User: What chemical problem does region 4 of Sigma-70 from Micromonosporaceae pose for this 79-residue minibinder?

Target: MSRRDIFTDVAAILHPIPQPREAGDEDHEGFLEGRHQATEEQRQAEENLRLAWEEGGQDPLIGALAAARRAKEEAEQRIRELLAYGREFVQPRPYTLGDLAAAAGMSISGVRTAYGHRDADAVATATGGKPREWRAPDPDDGKAST

Starting binder: GDKEKTQAIYDLFYAVIANPDNGKKYMNESEALAKKLKDKKMARIVFRFLRKGRAAKSKEELVKVIKNGKNVVSLVLAD

Here is the predicted structure of the unmutated complex.
Amino acid sequence: MSRRDIFTDVAAILHPIPQPREAGDEDHEGFLEGRHQATEEQRQAEENLRLAWEEGGQDPLIGALAAARRAKEEAEQRIRELLAYGREFVQPRPYTLGDLAAAAGMSISGVRTAYGHRDADAVATATGGKPREWRAPDPDDGKAST
Amino acid sequence: GDKEKTQAIYDLFYAVIANPDNGKKYMNESEALAKKLKDKKMARIVFRFLRKGRAAKSKEELVKVIKNGKNVVSLVLAD
């Protein structure tokens, strides 16, 4: 007997099936391929949620929320590393704060405070690159000493 | 503890996905960690996906199987 099913519903939230926007869209090859892919992903997600519950004891809604929060946290960490890369590793000039802020969906002041030494260290490890040496406040306050 | 080992298994599944040419190495490391888990439910989940991954007929199938395994581990791991 089919029932209203939390596993099916959560899977549908995670992998919504594309809907046609106008008559004829459902006949296009690209739309049909996208719909088939989403249907397979939704079916697989439901199977994964059931397995996590049946064998792992994890509630499907709680598990999906925790996994989504982890994915969000991972994405936020990636953004910090990319900002560190664009500001501290790119030569000859860093990417502008304005361009980075727009791409990251944050303010210019947000970009300045978003990343720190840990993020730059992670970038150096990942890329093998060296960060620019930063002496921001007074680039001209010391004359060349001899 | 079990949380650290489970996180390491999750990271190794990601390593298989990112570099399937080294998939045997990462799957063997995952299996060794799973054998040390006190949580036998998690261990069985990991072994299930490793068995499927080793049976994969192509690198594309290996990546798909291990991606699903990573997703199930993530659902059960719960921060």
């Amino acid at each position: 007997m089919s029932r209203r099913d939390i596993f099916t519903d959560v899977a549908a939230i995670l992998h919504p099936i594309p809907q046609p926007r106008e008559a004829g869209d459902e006949d296009h090859e690209g739309f049909l391929e996208g719909r088939h892919q989403a249907t397979e992903e939704q079916r697989q997600a439901e199977e994964n949620l059931r397995l996590a519950w049946e064998e792992g004891g994890q509630d499907p809604l709680i598990g999906a929320l925790a996994a989504a929060r982890r994915a969000k946290e991972e994405a936020e960490q990636r953004i910090r590393e990319l900002l560190a890369y664009g500001r501290e590793f790119v030569q000859p000039r860093p990417y502008t704060l304005g361009d980075l802020a727009a791409a990251a969906g944050m303010s210019i002041s947000g970009v300045r405070t978003a990343y720190g030494h840990r993020d730059a260290d992670a970038v150096a490890t990942a890329t093998g690159g060296k960060p620019r040496e930063w002496r921001a406040p007074d680039p001209d306050d010391g004359k060349a000493s001899t | 503890g079990d949380k650290e080992k489970t996180q390491a298994i999750y990271d190794l599944f990601y390593a298989v996905i990112a570099n399937p040419d080294n998939g045997k190495k990462y799957m063997n490391e995952s299996e060794a960690l799973a054998k040390k888990l006190k949580d036998k439910k998690m261990a069985r989940i990991v072994f299930r996906f490793l068995r499927k991954g080793r049976a994969a007929k192509s690198k594309e199938e290996l990546v798909k199987v291990i991606k699903n395994g990573k997703n199930v581990v993530s659902l059960v791991l719960a921060d």

Reply: The site is mostly helical and mixes leucines, alanines and glycines with amides and charges of both signs. A binder has to cover the nonpolar surface while leaving the polar groups access to water or a partner. Every structure and outcome here comes from computational prediction, with nothing measured in a lab.

User: With the binder swap D79E, would the design be expected to lose grip on the target?

Reply: No, its predicted grip stays about the same. The binder's last residue, D79, sits in a loop and only grazes target A66, R69 and R70. Glutamate keeps the charge but finds no lasting contact. The starting design remains the current lead.

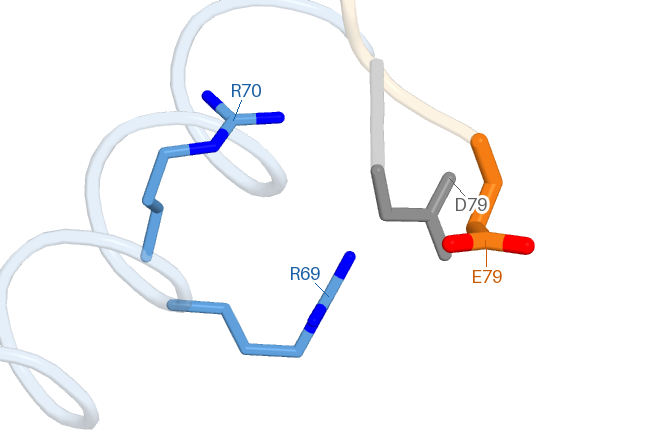
D79E near target R69 and R70, with the old side chain gray, the new one orange and target residues blue. Throughout, dashed lines are the polar contacts of just the one model drawn; the text counts only contacts that most of the models share.

User: What is the predicted impact of S74G on binding strength?

Reply: Predicted binding strength decreases. Binder S74, in helix 4, only brushes target A67 and R70, yet the glycine candidate cannot be placed reliably. Such light contacts explain little, though glycine's flexibility may unsettle the helix.

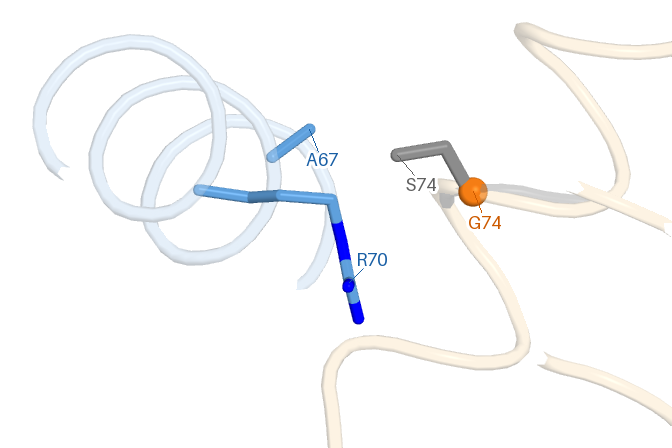
S74G beside target A67 and R70.

User: Is I45M modelled as a stronger or weaker binder than the current lead?

Reply: Much weaker, by prediction. Binder I45, in helix 3, rests against target E55, whereas methionine leaves the binding arrangement uncertain. Both are nonpolar, so isoleucine's compact, branched shape may be what matters.

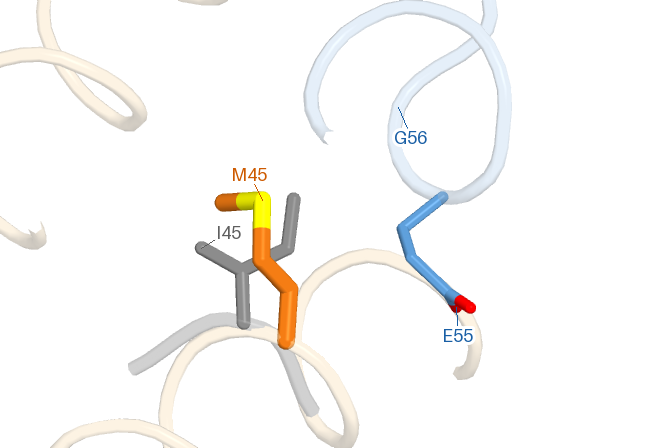
I45M with target E55 and G56.

User: Evaluate N68L: is it predicted to be a better, worse or equivalent binder?

Reply: A far worse binder, as modelled. Binder N68, in helix 4, lies against target Q44 and hydrogen bonds to both it and target N48. Leucine is similar in size but cannot form those side-chain bonds, which may be why no dependable complex emerges.

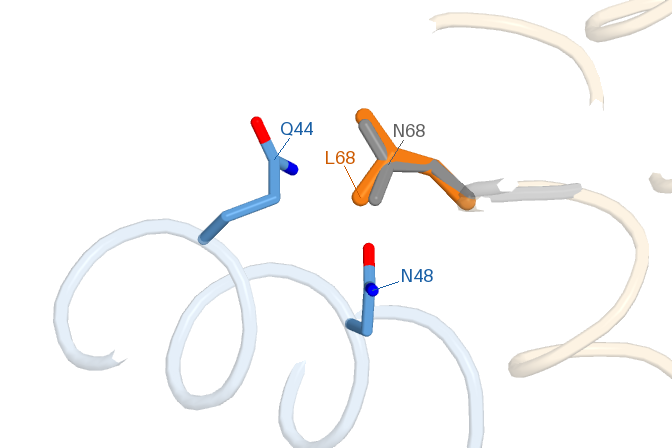
N68L, laid onto the earlier design's pose, with target Q44 and N48.

User: Would R48Y loosen the modelled grip?

Reply: Yes, the grip is predicted to loosen. Binder R48, in helix 3, leans on target L51 and forms a salt bridge with target E55. The tyrosine candidate has no clear placement, plausibly because a neutral ring cannot replace that charge pair.

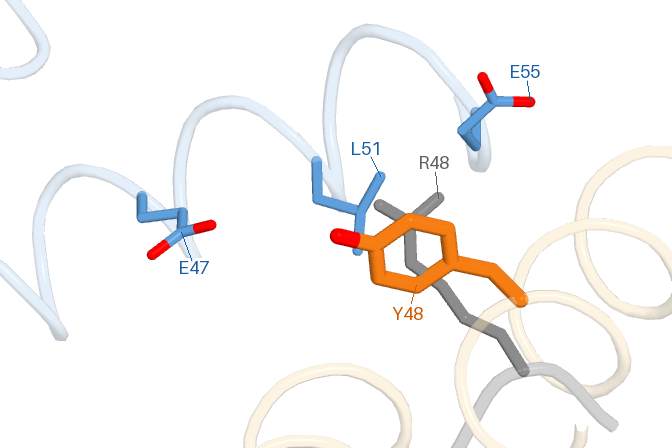
R48Y among target E47, L51 and E55.

User: How does V72L affect computed binding strength?

Reply: Computed strength falls sharply. Binder V72, in helix 4, nestles against target N48, L51 and A52. With leucine the docking becomes uncertain, suggesting that this spot has no room for a longer side chain.

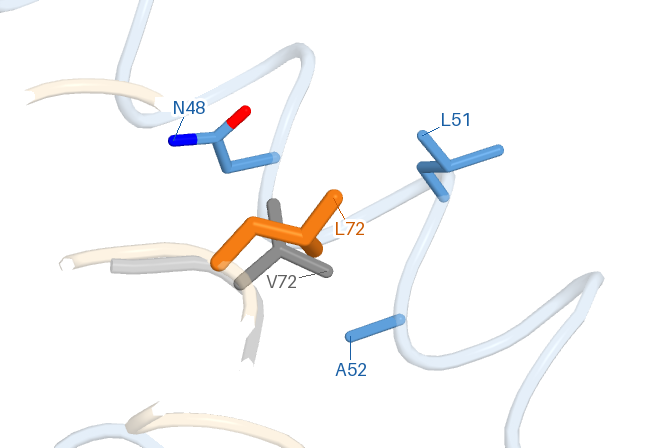
V72L with target N48, L51 and A52.

User: Does L75M come out stronger or weaker in the predictions?

Reply: It is predicted to be stronger, and becomes the current lead. Like leucine, methionine at this helix 4 position touches target N48, L49, A52 and G63 and keeps a backbone hydrogen bond with target Q58. Elsewhere, binder Y10 now meets target R70 and E74, hydrogen bonding to the latter. The flexible methionine may let the binder settle with helix 1 closer to the target.

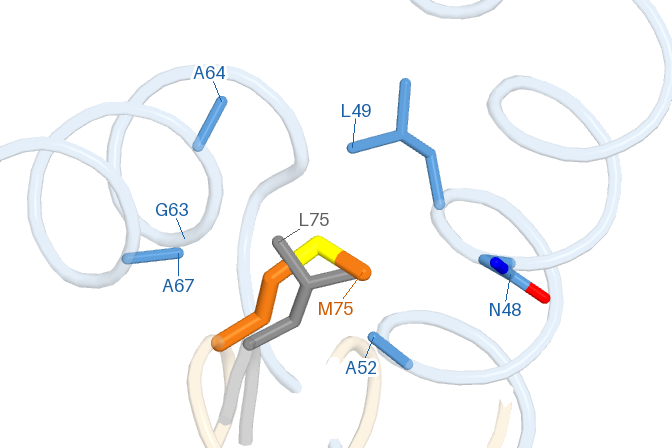
L75M amid target N48, L49, A52, G63, A64 and A67.

User: With M75 in place, how is R44K expected to bind: better, worse or equivalently?

Reply: About equivalently in the prediction, so the swap is not kept. Binder R44, in helix 3, forms a salt bridge with target E55. Lysine preserves it and also lies against that glutamate, so either positive side chain seems to serve.

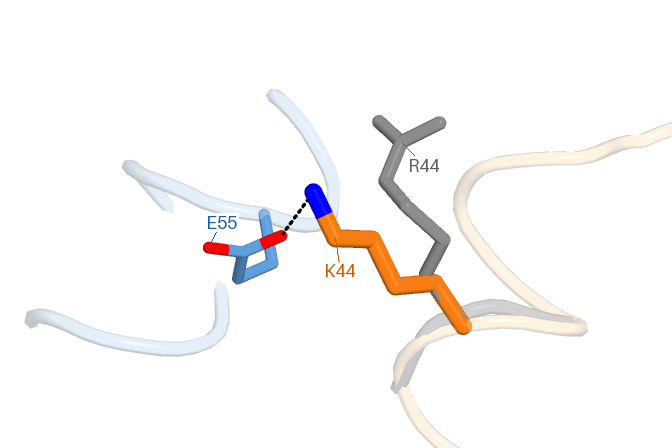
R44K next to target E55.

User: Would the I45Y candidate be expected to lose grip?

Reply: Yes, its predicted grip loosens greatly. The fit of binder I45 against target E55 gives way to an unresolved complex. As with methionine, shape is a likely cause, since a large ring may not fit where isoleucine does.

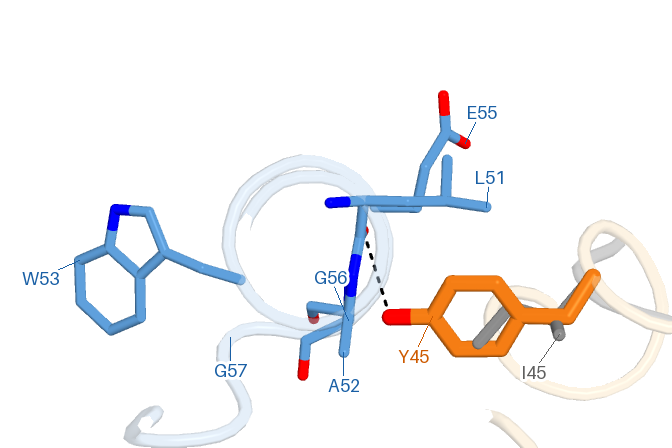
I45Y with target L51, A52, W53, E55, G56 and G57.

User: Identify the effect of R48W on predicted binding strength.

Reply: Predicted strength drops. Tryptophan keeps the arginine's contact with target L51 but loses the salt bridge to target E55, and binder V72 also parts from L51. Together with the tyrosine result, this suggests that aromatic bulk is a poor substitute for a flexible, positive side chain here.

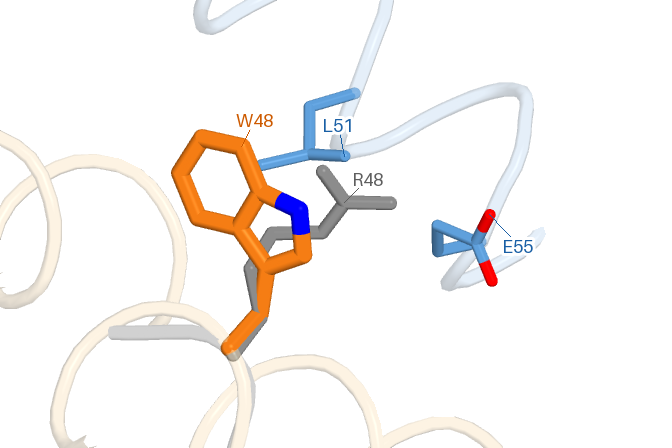
R48W beside target L51 and E55.

User: Is Y10H computed to be stronger or weaker than the current lead?

Reply: Weaker, as computed. Binder Y10, in helix 1, lies against target R70 and E74 and hydrogen bonds to E74. Histidine only skims that glutamate, perhaps because it is shorter. A new salt bridge from binder K70 to target E74 does not make up the difference.

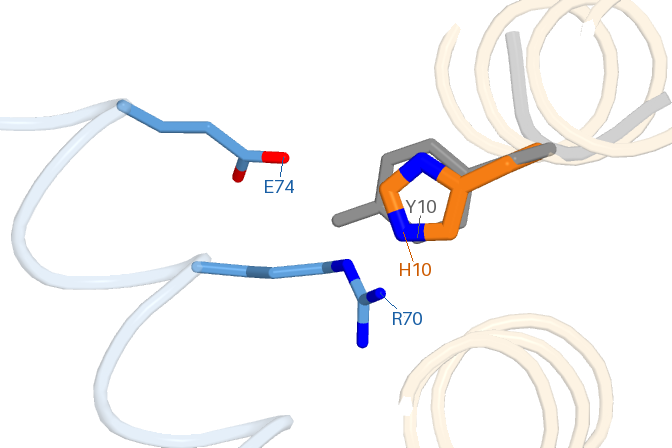
Y10H near target R70 and E74.

User: How does I45K rate in the predictions: better, worse or equivalent?

Reply: It is predicted to bind far worse. Binder I45 touches target E55, so lysine might seem a natural partner, but the candidate finds no convincing position. This spot apparently needs compact nonpolar packing more than an opposite charge.

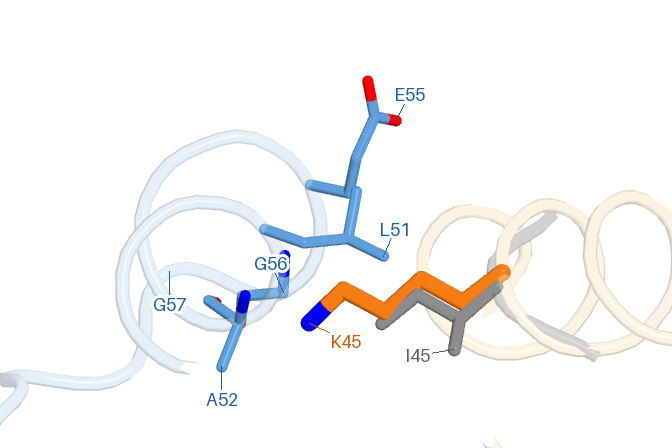
I45K, superimposed on the earlier design's pose, with target L51, A52, E55, G56 and G57.

User: Would S74D cost the binder any predicted grip?

Reply: Yes, the modelled grip slackens. In the current lead, binder S74 touches target A67 and hydrogen bonds to target R70. Aspartate contacts both, making a salt bridge and a backbone hydrogen bond with R70. However, binder Y10 loses its packing and hydrogen bond with target E74, and binder L77 loses contact with target R70. The new charge pair seems to cost more nearby than it brings.

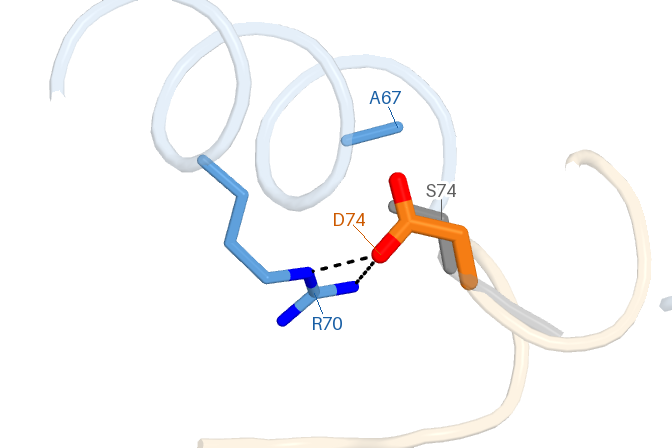
S74D with target A67 and R70.

User: What does Y14K do to modelled binding strength?

Reply: Modelled strength increases, and this candidate becomes the current lead, carrying L75M/Y14K. Binder Y14, in helix 1, has no consistent contact with the target, whereas lysine forms a salt bridge with target E74. That added charge pair probably accounts for the gain.

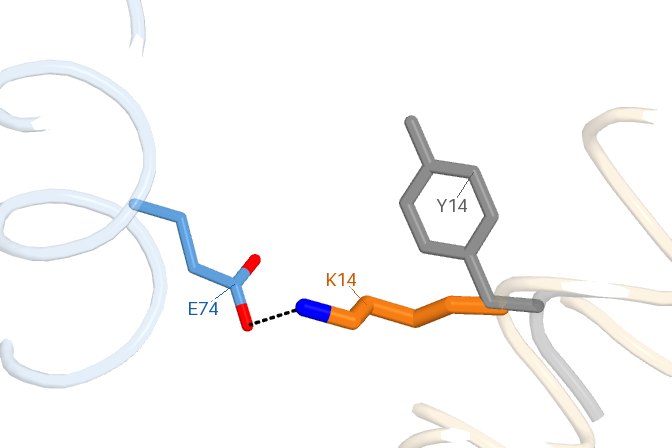
Y14K next to target E74.

User: From there, is K14I a stronger or weaker binder by prediction?

Reply: It is predicted to be weaker, so lysine stays. Isoleucine gives up the salt bridge to target E74 and makes no stable contact of its own, although binder R48 pairs with target E55 in this model. Like tyrosine, it lacks the positive charge that this position appears to reward.

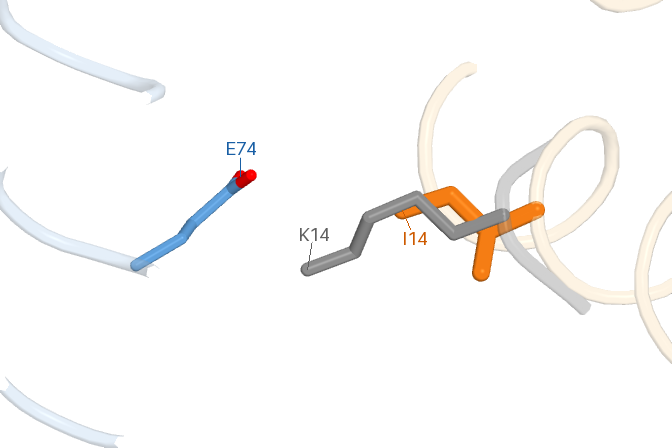
K14I beside target E74.

User: Evaluate F49L: a better, worse or equivalent binder, as modelled?

Reply: Far worse, as modelled. Binder F49, in helix 3, presses on target L51, which the smaller leucine hardly reaches. Binder Y10 also loses packing with target R70, binder N68 loses packing with target N48, and binder R44 loses its salt bridge to target E55. Binder R48 gains packing and a salt bridge with E55, and binder L77 a backbone hydrogen bond with R70, but these do not compensate. The ring may help set the orientation of the whole interface.

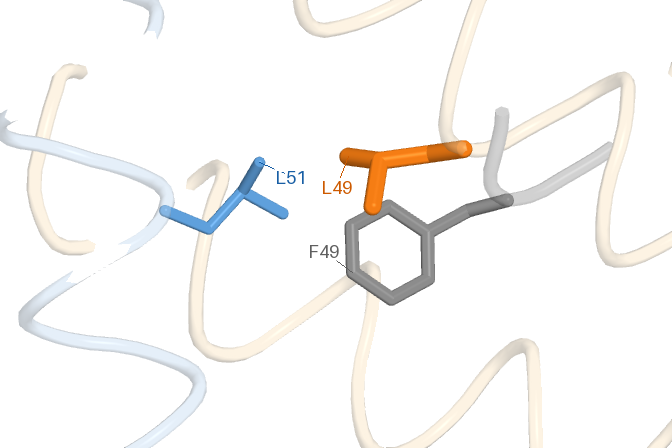
F49L with target L51.

User: Would L77M be predicted to lose grip on the target?

Reply: No, its predicted grip tightens, and the swap is kept. Binder L77 sits in the loop after helix 4 and rests on target R70, as methionine does too. The contacts alone do not explain the gain.

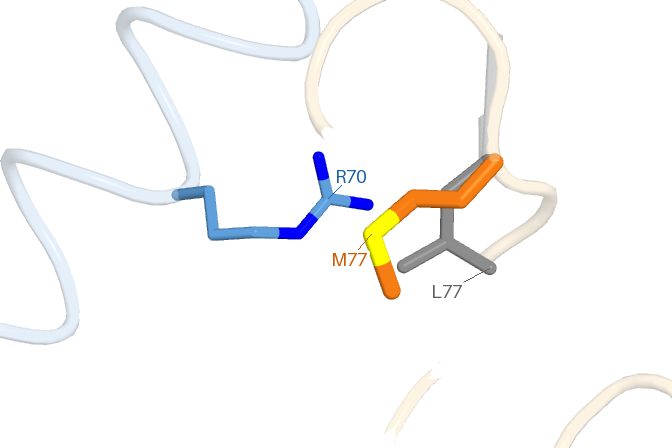
L77M beside target R70.

User: Which design ranks best overall?

Reply: The one carrying Y14K/L75M/L77M, which is predicted to bind far better than the start, with a confidently modelled interface.

Final binder: GDKEKTQAIYDLFKAVIANPDNGKKYMNESEALAKKLKDKKMARIVFRFLRKGRAAKSKEELVKVIKNGKNVVSMVMAD

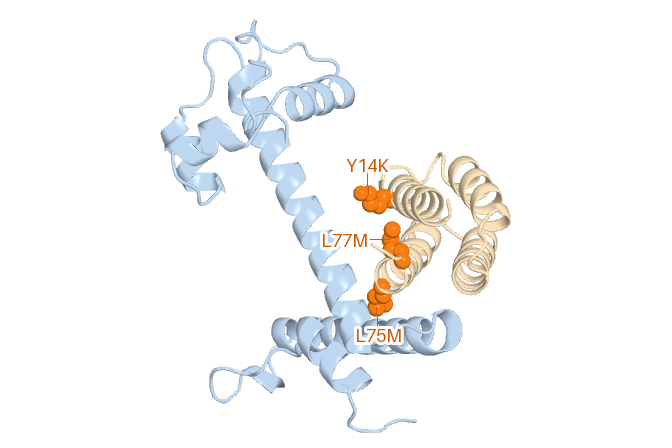
The whole final complex, with the target pale blue, the binder pale orange and side chains that differ from the start as orange spheres.

User: What does this target want from a binder?

Reply: The predictions favor a closely fitted nonpolar center: binder I45 against target E55, the ring of binder F49 on target L51, and small binder V72 against target N48, L51 and A52. They prefer methionine to leucine at binder positions 75 and 77.

Around that center, they favor matched polar partners. These are the amide of binder N68 by target Q44 and N48, positive charge at binder position 48 for target E55, binder Y10 and K14 for target E74, and binder S74 for target R70. Swaps that preserve charge are tolerated at binder positions 44 and 79.

On the binder, the predictions argue most strongly against longer or bulkier side chains at 45 and 72, losing the ring at 49, and a nonpolar replacement at 68. They also disfavor aromatics at 48, histidine at 10, removing the charge at 14, and glycine or aspartate at 74, where even a new salt bridge comes at the expense of neighboring contacts.